# Shaping a helical minibinder against a Flavobacterium PsbP domain protein

How does a small helical protein grip a surface where acids sit beside bases, and where aromatic rings alternate with exposed backbone? A charge that suits one neighbor may repel the next, and nonpolar side chains have only scattered places to settle. That is the problem posed by our target, a PsbP C-terminal domain-containing protein from Flavobacterium.

Here is the target: MKRVFQMLLVALVVASCNKKASTEDANADTATETKTETPAVAYVFNEADWVETDLSAINKAYPILVKLPKTAKITPSDVNPEELMVTINEETGVDVSTTFENTTEEAVKRYKAQFAAGAKTTKVLKEDADGFIYEELATEGYDAQYRFFFMLKAKGEGCYVFHNRATGIVGGTKEAAEKMYETIKSSAKLK

And here is the starting binder, with 65 residues in three helices: KPKYTPREAYAARDKIREYIDYLYRKGKIDLDELLELIGYAADLFARNADADEFEEFEAFVKSLA

Here is the predicted structure of the unmutated complex.
């Protein structure tokens, strides 16, 4: 399994290089399309905007009360429609999902390994028993991002997971990410 | 194909990472495979890969379902 899997990853890299060379001649950098990337407006945390929200009113699988911005739009996730996507603005949001770890500590350990250790371009800034905050370090053309995970233990098996989405450009500030994390952590409770 | 804007690149990487996590939670891949796939997504992002490379990797990840 692993050797076949690794071979497939290597094949993808080779194919991508071939396509990249071919595509560059045909399409990529000659496109002067006016993709106006609207300048990102970094989310500024405002505590008064954050109000207790009943997620079970939107999806009964989430019997959770939690503070979220009153103007946020909550919809099914595009990736996994059984999950919730909280949209704060074009650049900022919170995803709400489930995971199978039976303690928040196990979930923290796995999500750290998945997002903070494997990327090599991340730094854990804060770790609690039920969540963590990390920095995705700046790279070519991309500002640093400040991300968090917060887990709420479910009554049955597993945990609910809250994490903020990456912003596309000038990301949210460290302060905003920290304040969002603390507000979710201090307010989230099972109905 | 053209390169993604920064917003598009973040969205593409995050979508792929969310799907990799979904595969792990469904038992389709193990932890080592999870970490390798997450690492590859990070490498694509760090080297500012073309949209084609992100799309090919997403298709590969979806093929593991």

All structures and outcomes are computed rather than measured, with changes in binding reflecting how a structure prediction model scores each variant's interface. At each step, we compare a set of binder substitutions with the current lead, the best design so far.

## Step 1: P6K/R7K

We begin in helix 1, where Pro6 rests against the target's Tyr142 and Ile169, and Arg7 pairs with target Glu91. The prediction is essentially unchanged, so we keep the starting design. Lys7 preserves the salt bridge, which suggests that either base can serve. Lys6 adds a hydrogen bond to the target's Gly141 backbone, but contacts disappear elsewhere.

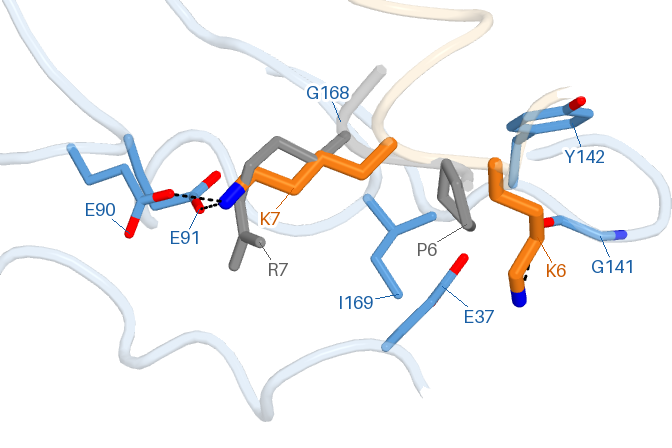
P6K and R7K near target Glu91, Gly141 and Tyr142, with old side chains gray, new ones orange and target residues blue. Dashes in these pictures mark polar contacts in a single prediction; the text goes by what most predictions agree on, which may be fewer bonds.

## Step 2: E18Q/F45Y/E53D

The binder's Glu18 touches target Val79 near the like-charged Asp95, Phe45 meets target Tyr142, and Glu53 has no steady partner. This variant comes out level by the score and is set aside. Gln18 hydrogen-bonds to target Asp95 and Asp53 pairs with target Lys19, but Tyr45 only grazes the target, so gains and losses may cancel.

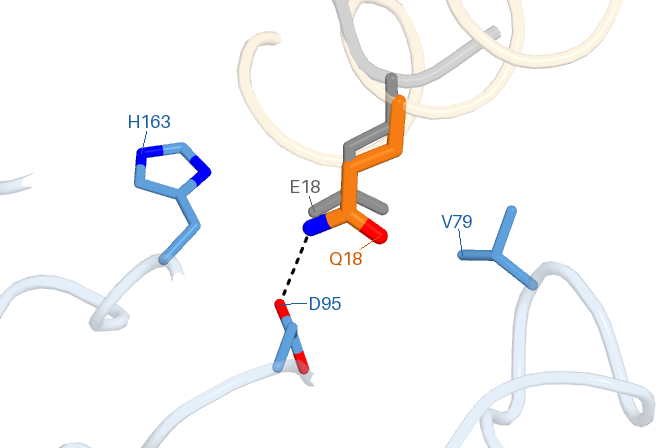
E18Q beside target Val79, Asp95 and His163.

## Step 3: Y10R/L31F

Tyr10 in helix 1 lies among the target's Tyr142, Gln145 and residues 166 to 168, while Leu31 in helix 2 makes no lasting contact. The pair is predicted to stabilize the complex and becomes the current lead. Arg10 keeps a hydrogen bond to the target's Asp143 backbone and adds one to its Gln145. The larger Phe31 reaches target Arg110 and Ala113. Either addition could explain the gain.

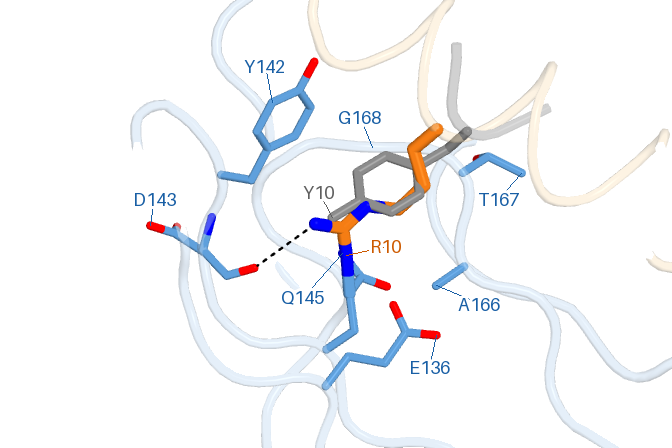
Y10R among target Tyr142, Asp143 and Gln145.

## Step 4: R17W/R25H

Both of these helix 1 arginines form salt bridges: Arg17 with target Glu136, and Arg25 with target Glu83. Arg25 also bonds to the target's Thr98 backbone. The variant is inferior by the score, and we drop it. Trp17 lies against target Phe115 and Gly118, and His25 against target Thr99, but this packing apparently cannot replace the lost polar links.

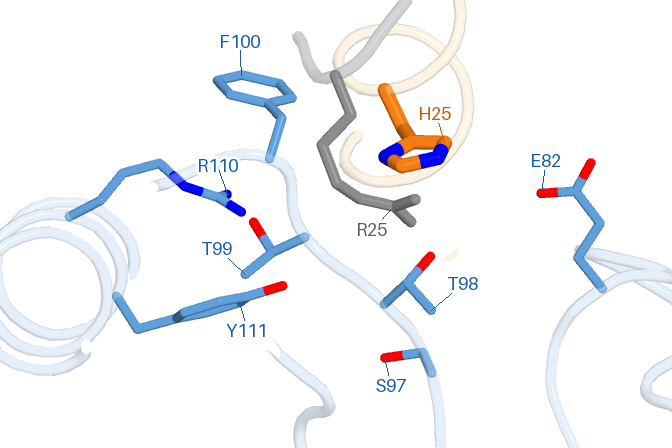
R25H near target Thr98, Thr99 and Phe100.

## Step 5: K1G/P6H/F45M

The binder's terminal Lys1 has no steady partner, while Pro6 and Phe45 both touch target Tyr142. This combination comes out far ahead in the prediction, and all three substitutions carry forward.

The binder shifts position. His6 hydrogen-bonds to the target's Gly141 backbone and, through its own backbone, to target Glu37. Flexible Met45 stays on target Tyr142, and helix 2 gains contacts with target Phe5. Lys6 also reached that glycine without a net gain, so the overall fit may matter more than that one bond.

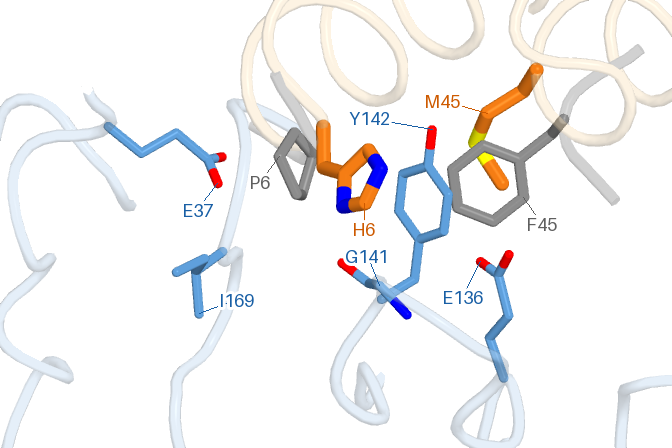
P6H and F45M around target Glu37, Gly141 and Tyr142.

## Step 6: R7Q/R25E

Arg7 pairs with target Glu91, and Arg25 with target Glu83. Neutralizing one and reversing the other is expected to reduce affinity, so the current lead stands. In a shifted pose, Gln7 bonds to the target's Ile169 backbone, and Glu25 pairs with target Arg110 but approaches the target's acidic Glu101. Losing both original bridges probably outweighs these replacements.

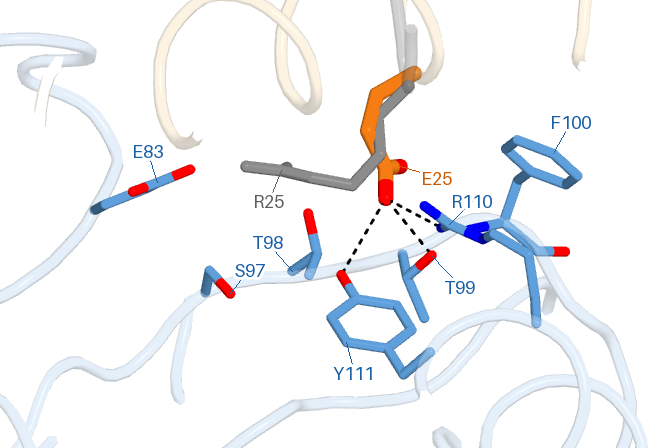
R25E with target Glu83, Thr99, Arg110 and Tyr111.

## Step 7: I38M/Y40K

On helix 2, Ile38 contacts the target's Gln114 and Phe115, and Tyr40 its Val13. The result is superior by the score and becomes the current lead. Met38 extends its reach to target Ala117 and Gly118, Lys40 lies against target Leu8, and Arg17 gains a bond to the target's Gly118 backbone. A long, unbranched side chain plausibly suits the space beside these small residues, although neither substitution is tested alone.

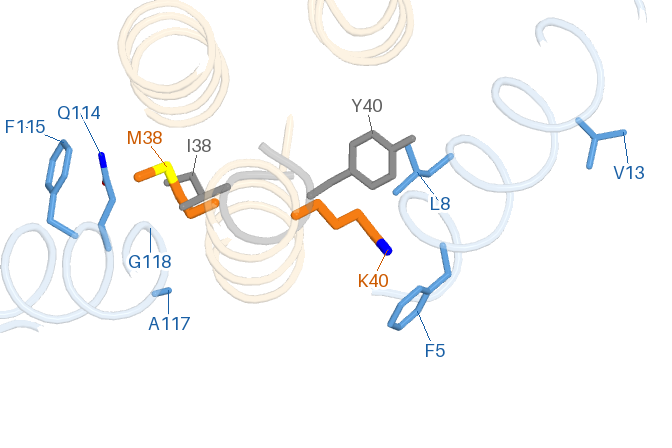
I38M and Y40K with target Leu8, Val13, Gln114 and Gly118.

## Step 8: T5I/D21Y

Thr5, just before helix 1, hydrogen-bonds to target Glu37. Asp21 pairs with target Arg110 and bonds to target Gln114. The variant falls far behind in the prediction and is discarded. The model cannot place this binder reliably, so we have no new contacts to interpret. Removing two polar anchors, one in favor of a bulky ring, is a possible cause.

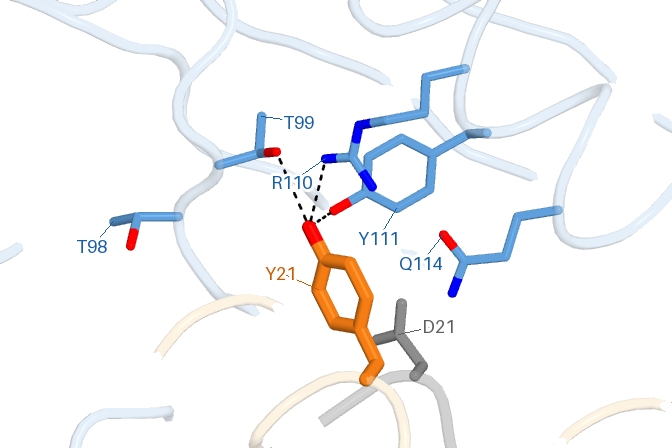
D21Y near target Arg110, Tyr111 and Gln114.

## Step 9: L34A/E36P/M45Y

Along helix 2, Leu34, Glu36 and Met45 touch the target's Gln114, Phe5 and Tyr142, respectively. These substitutions are predicted to destabilize the complex greatly, and none is kept. Tyr45 retains its partner, but Ala34 hardly reaches the target and Pro36 loses steady contact. Proline lacks the amide hydrogen that a helix needs, so distortion may compound the lost packing.

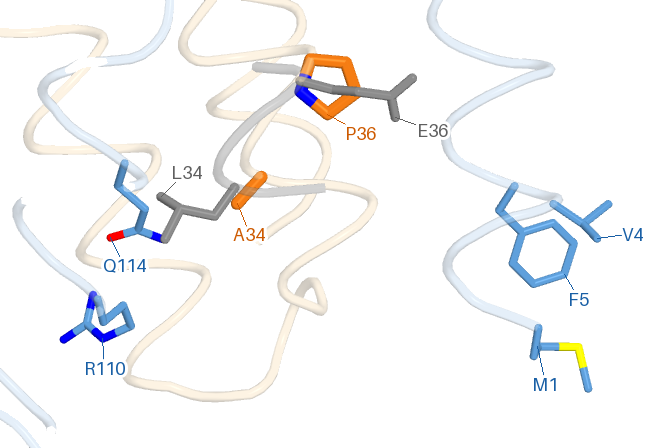
E36P and L34A near target Phe5 and Gln114.

## Step 10: E33D/E56D

Glu33 in helix 2 pairs with target Arg3 and touches target Val4, while Glu56 in helix 3 brushes target Ala15. Shortening both leaves predicted affinity about the same, and the current lead stays. Asp33 now rests on target Phe5, and Asp56 has no regular partner. That salt bridge therefore looks dispensable.

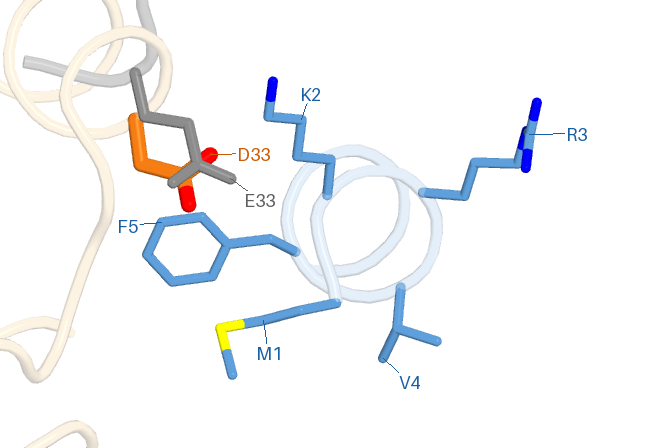
E33D beside target Arg3, Val4 and Phe5.

## Step 11: R25E/D30E/A42S

Arg25 holds the target's Glu83 and Thr98, loop residue Asp30 has no steady contact, and Ala42 nestles against target Gly118 and Ala119. By the score this variant is far inferior, so we leave it. The binder moves, Glu25 again sits near target Glu101, Glu30 remains unengaged, and Ser42 loses the alanine's contacts. Charge reversal is a recurring suspect, and a hydroxyl at a close nonpolar contact may add to the cost.

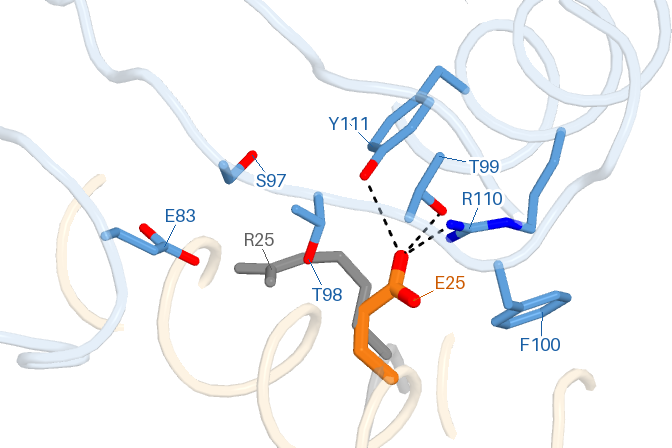
R25E among target Glu83, Phe100 and Arg110.

## Step 12: R7K/R10F/E18W

Arg7 pairs with target Glu91, Arg10 bonds to the target backbone at Asp143, Gly168 and Ile169, and Glu18 sits near target Asp95. The prediction shows a near tie, so nothing carries forward. Lys7 keeps its bridge. Phe10 gives up the hydrogen bonds but still contacts target Gln145 and Gly168, while Trp18 finds target Phe115, Phe149 and His163. New aromatic packing may offset the polar losses.

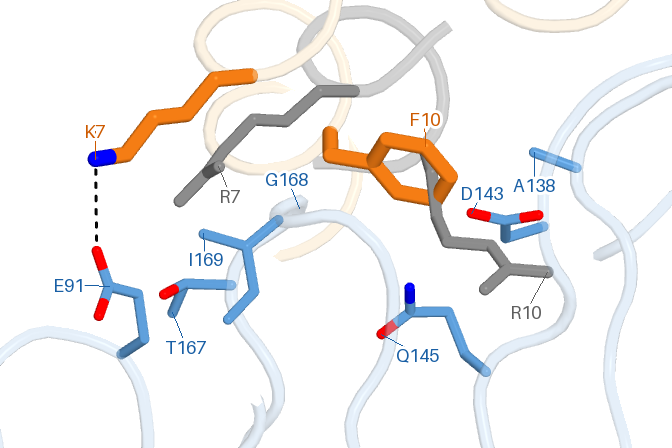
R10F and R7K with target Glu91, Gln145 and Gly168.

## Step 13: P2R/E18D

Pro2, in the binder's opening loop, has no lasting contact, and Glu18 neighbors target Asp95. Expected affinity hardly moves, and we retain the current lead. Arg2 finds no partner and Asp18 keeps a negative charge beside the same acid, so the interface probably sees little difference.

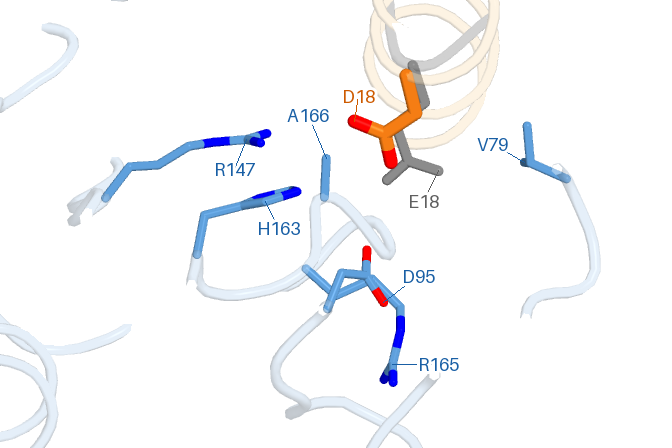
E18D near target Val79, Asp95 and Arg147.

## Step 14: H6V/L34Y/M38N

His6 bonds to target Glu37 and Gly141, while Leu34 and Met38 cover the target helix around Gln114. A large drop in affinity is expected, and the variant is rejected. With the binder displaced, Val6 retains only target Tyr142. Tyr34 and Asn38 both hydrogen-bond to target Gln114, but the methionine's wider coverage is gone. The new bonds seem a poor exchange for the original fit.

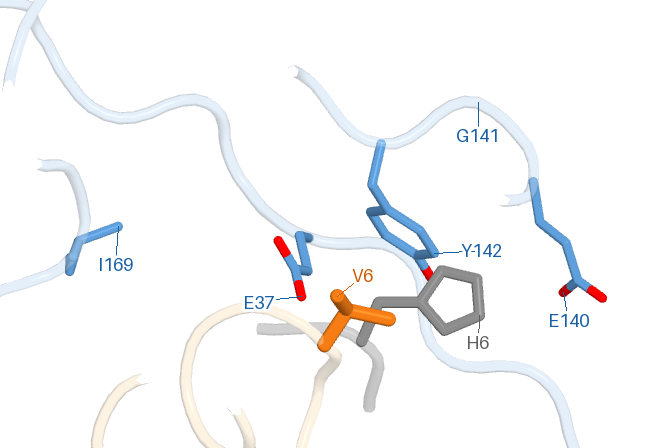
H6V beside target Glu37, Gly141 and Tyr142.

## Step 15: E36D/F57Y

Glu36 leans on target Phe5, and Phe57 in helix 3 on target Leu8. The pair comes out behind in the prediction and is not kept. Asp36 merely skims target Gln6, and Tyr57 switches to target Leu9. A shorter acid and a more polar ring may both fit this hydrophobic target helix less well.

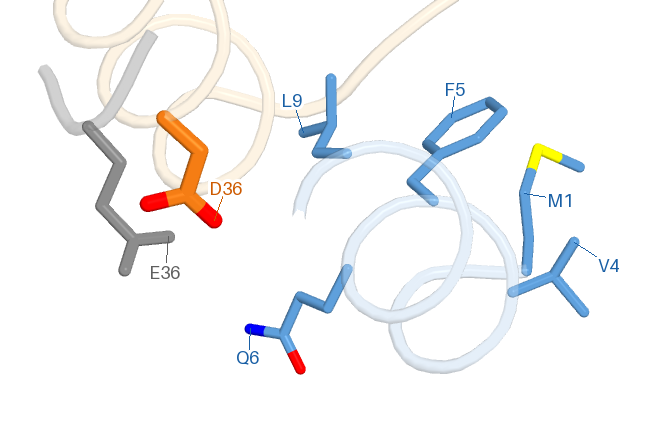
E36D near target Phe5, Gln6 and Leu9.

## Step 16: G1K/E33D/F57L

The binder's Gly1 is unengaged, Glu33 pairs with target Arg3, and Phe57 touches target Leu8. Together the substitutions are predicted to destabilize the complex, so the current lead holds. Lys1 and Leu57 have no steady partners, and Asp33 makes only glancing contact. Since E33D was tolerated earlier, the missing ring is a likelier cause, though position 1 may contribute.

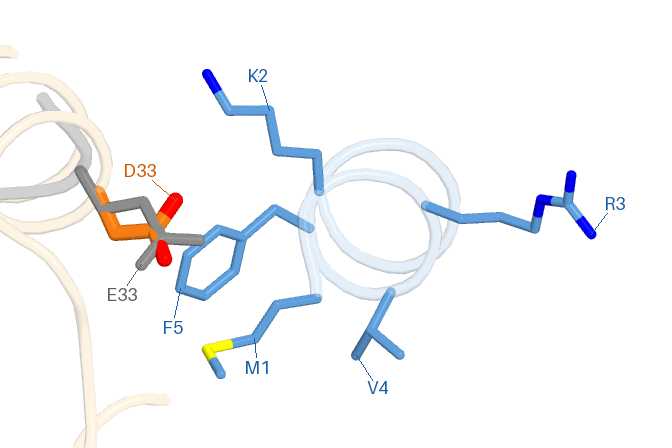
E33D with target Lys2, Arg3 and Phe5.

## Step 17: L35K/M45P

In helix 2, Leu35 meets target Ala117 and Met45 meets target Tyr142. The prediction puts this variant far behind, and we discard it. Lys35 keeps the same neighbor, whereas Pro45 trades side-chain packing for a backbone hydrogen bond. Proline may strain the helix, and lysine brings a charge to a nonpolar contact.

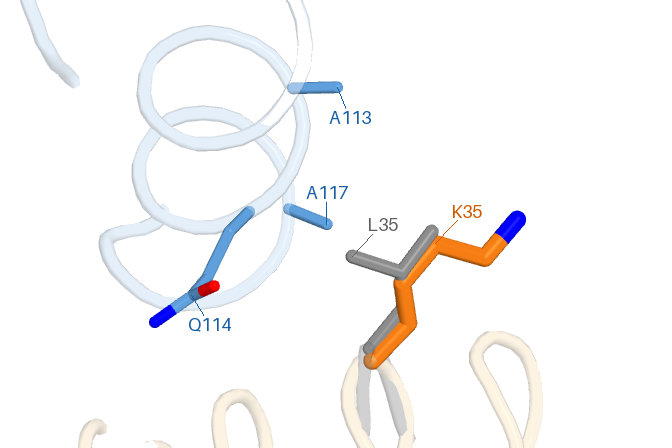
L35K near target Ala113, Gln114 and Ala117.

## Step 18: Y22S/Y24H

In helix 1, Tyr22 covers target Val79 and Asn80, and Tyr24 lies against target Phe100 and Arg110. The substitutions are expected to reduce affinity and are left out. His24 keeps both partners, but Ser22 offers only a hydrogen bond to target Asn80. Reduced aromatic surface is the likely cost.

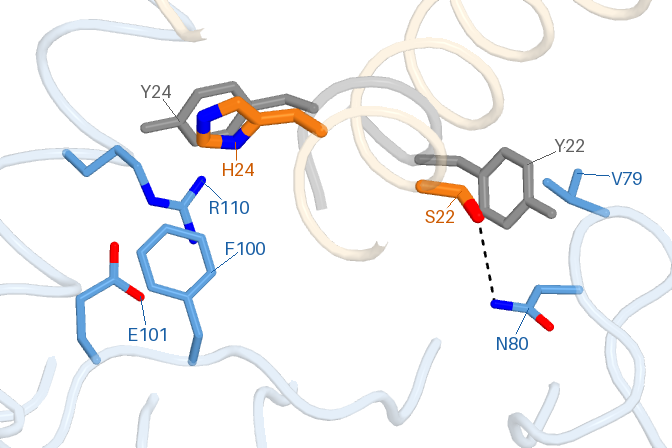
Y24H and Y22S with target Val79, Asn80, Phe100 and Arg110.

## The design carrying K1G/P6H/Y10R/L31F/I38M/Y40K/F45M

The overall best design combines steps 3, 5 and 7, and is far superior to the start by the score.

Its sequence is: GPKYTHREARAARDKIREYIDYLYRKGKIDFDELLELMGKAADLMARNADADEFEEFEAFVKSLA

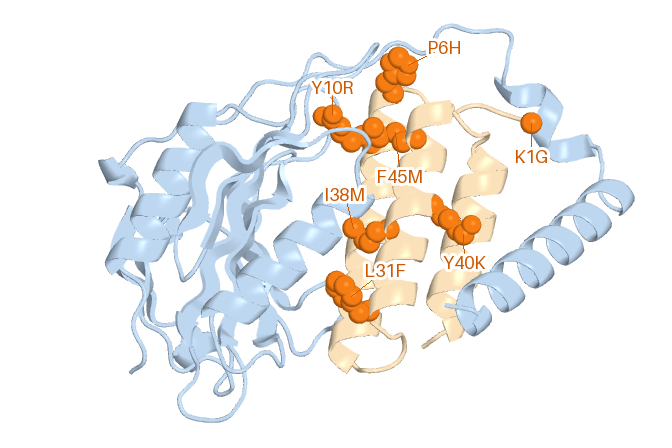
The whole final complex, with the target pale blue, the binder pale orange and side chains that differ from the start as orange spheres.

## What this target wants from a binder

Because the substitutions come in groups, preferences at single positions remain inferences. On binder helix 1, the predictions favor matched polar partners: arginine or lysine at 7 for target Glu91, aspartate at 21 for target Arg110, and arginines at 17 and 25 for the target's Gly118 backbone and Glu83. The binder's Thr5, His6 and Arg10 hydrogen-bond to target loops, although phenylalanine at 10 is tolerated alongside tryptophan at 18. Tyrosines at 22 and 24 supply broad packing surfaces.

On binder helix 2, the predictions favor a nonpolar face. Phe31, Leu34, Leu35, Met38 and a small Ala42 follow the target from Arg110 to Ala119, and Met45 meets target Tyr142. The binder's Glu36 and helix 3 residue Phe57 contact the target's Phe5 and Leu8, while binder positions 18 and 33 appear more forgiving.

The predictions argue against reversing the charge at 25, placing proline within helix 2, and shrinking the side chains that pack against the target, even when a smaller one offers a new hydrogen bond.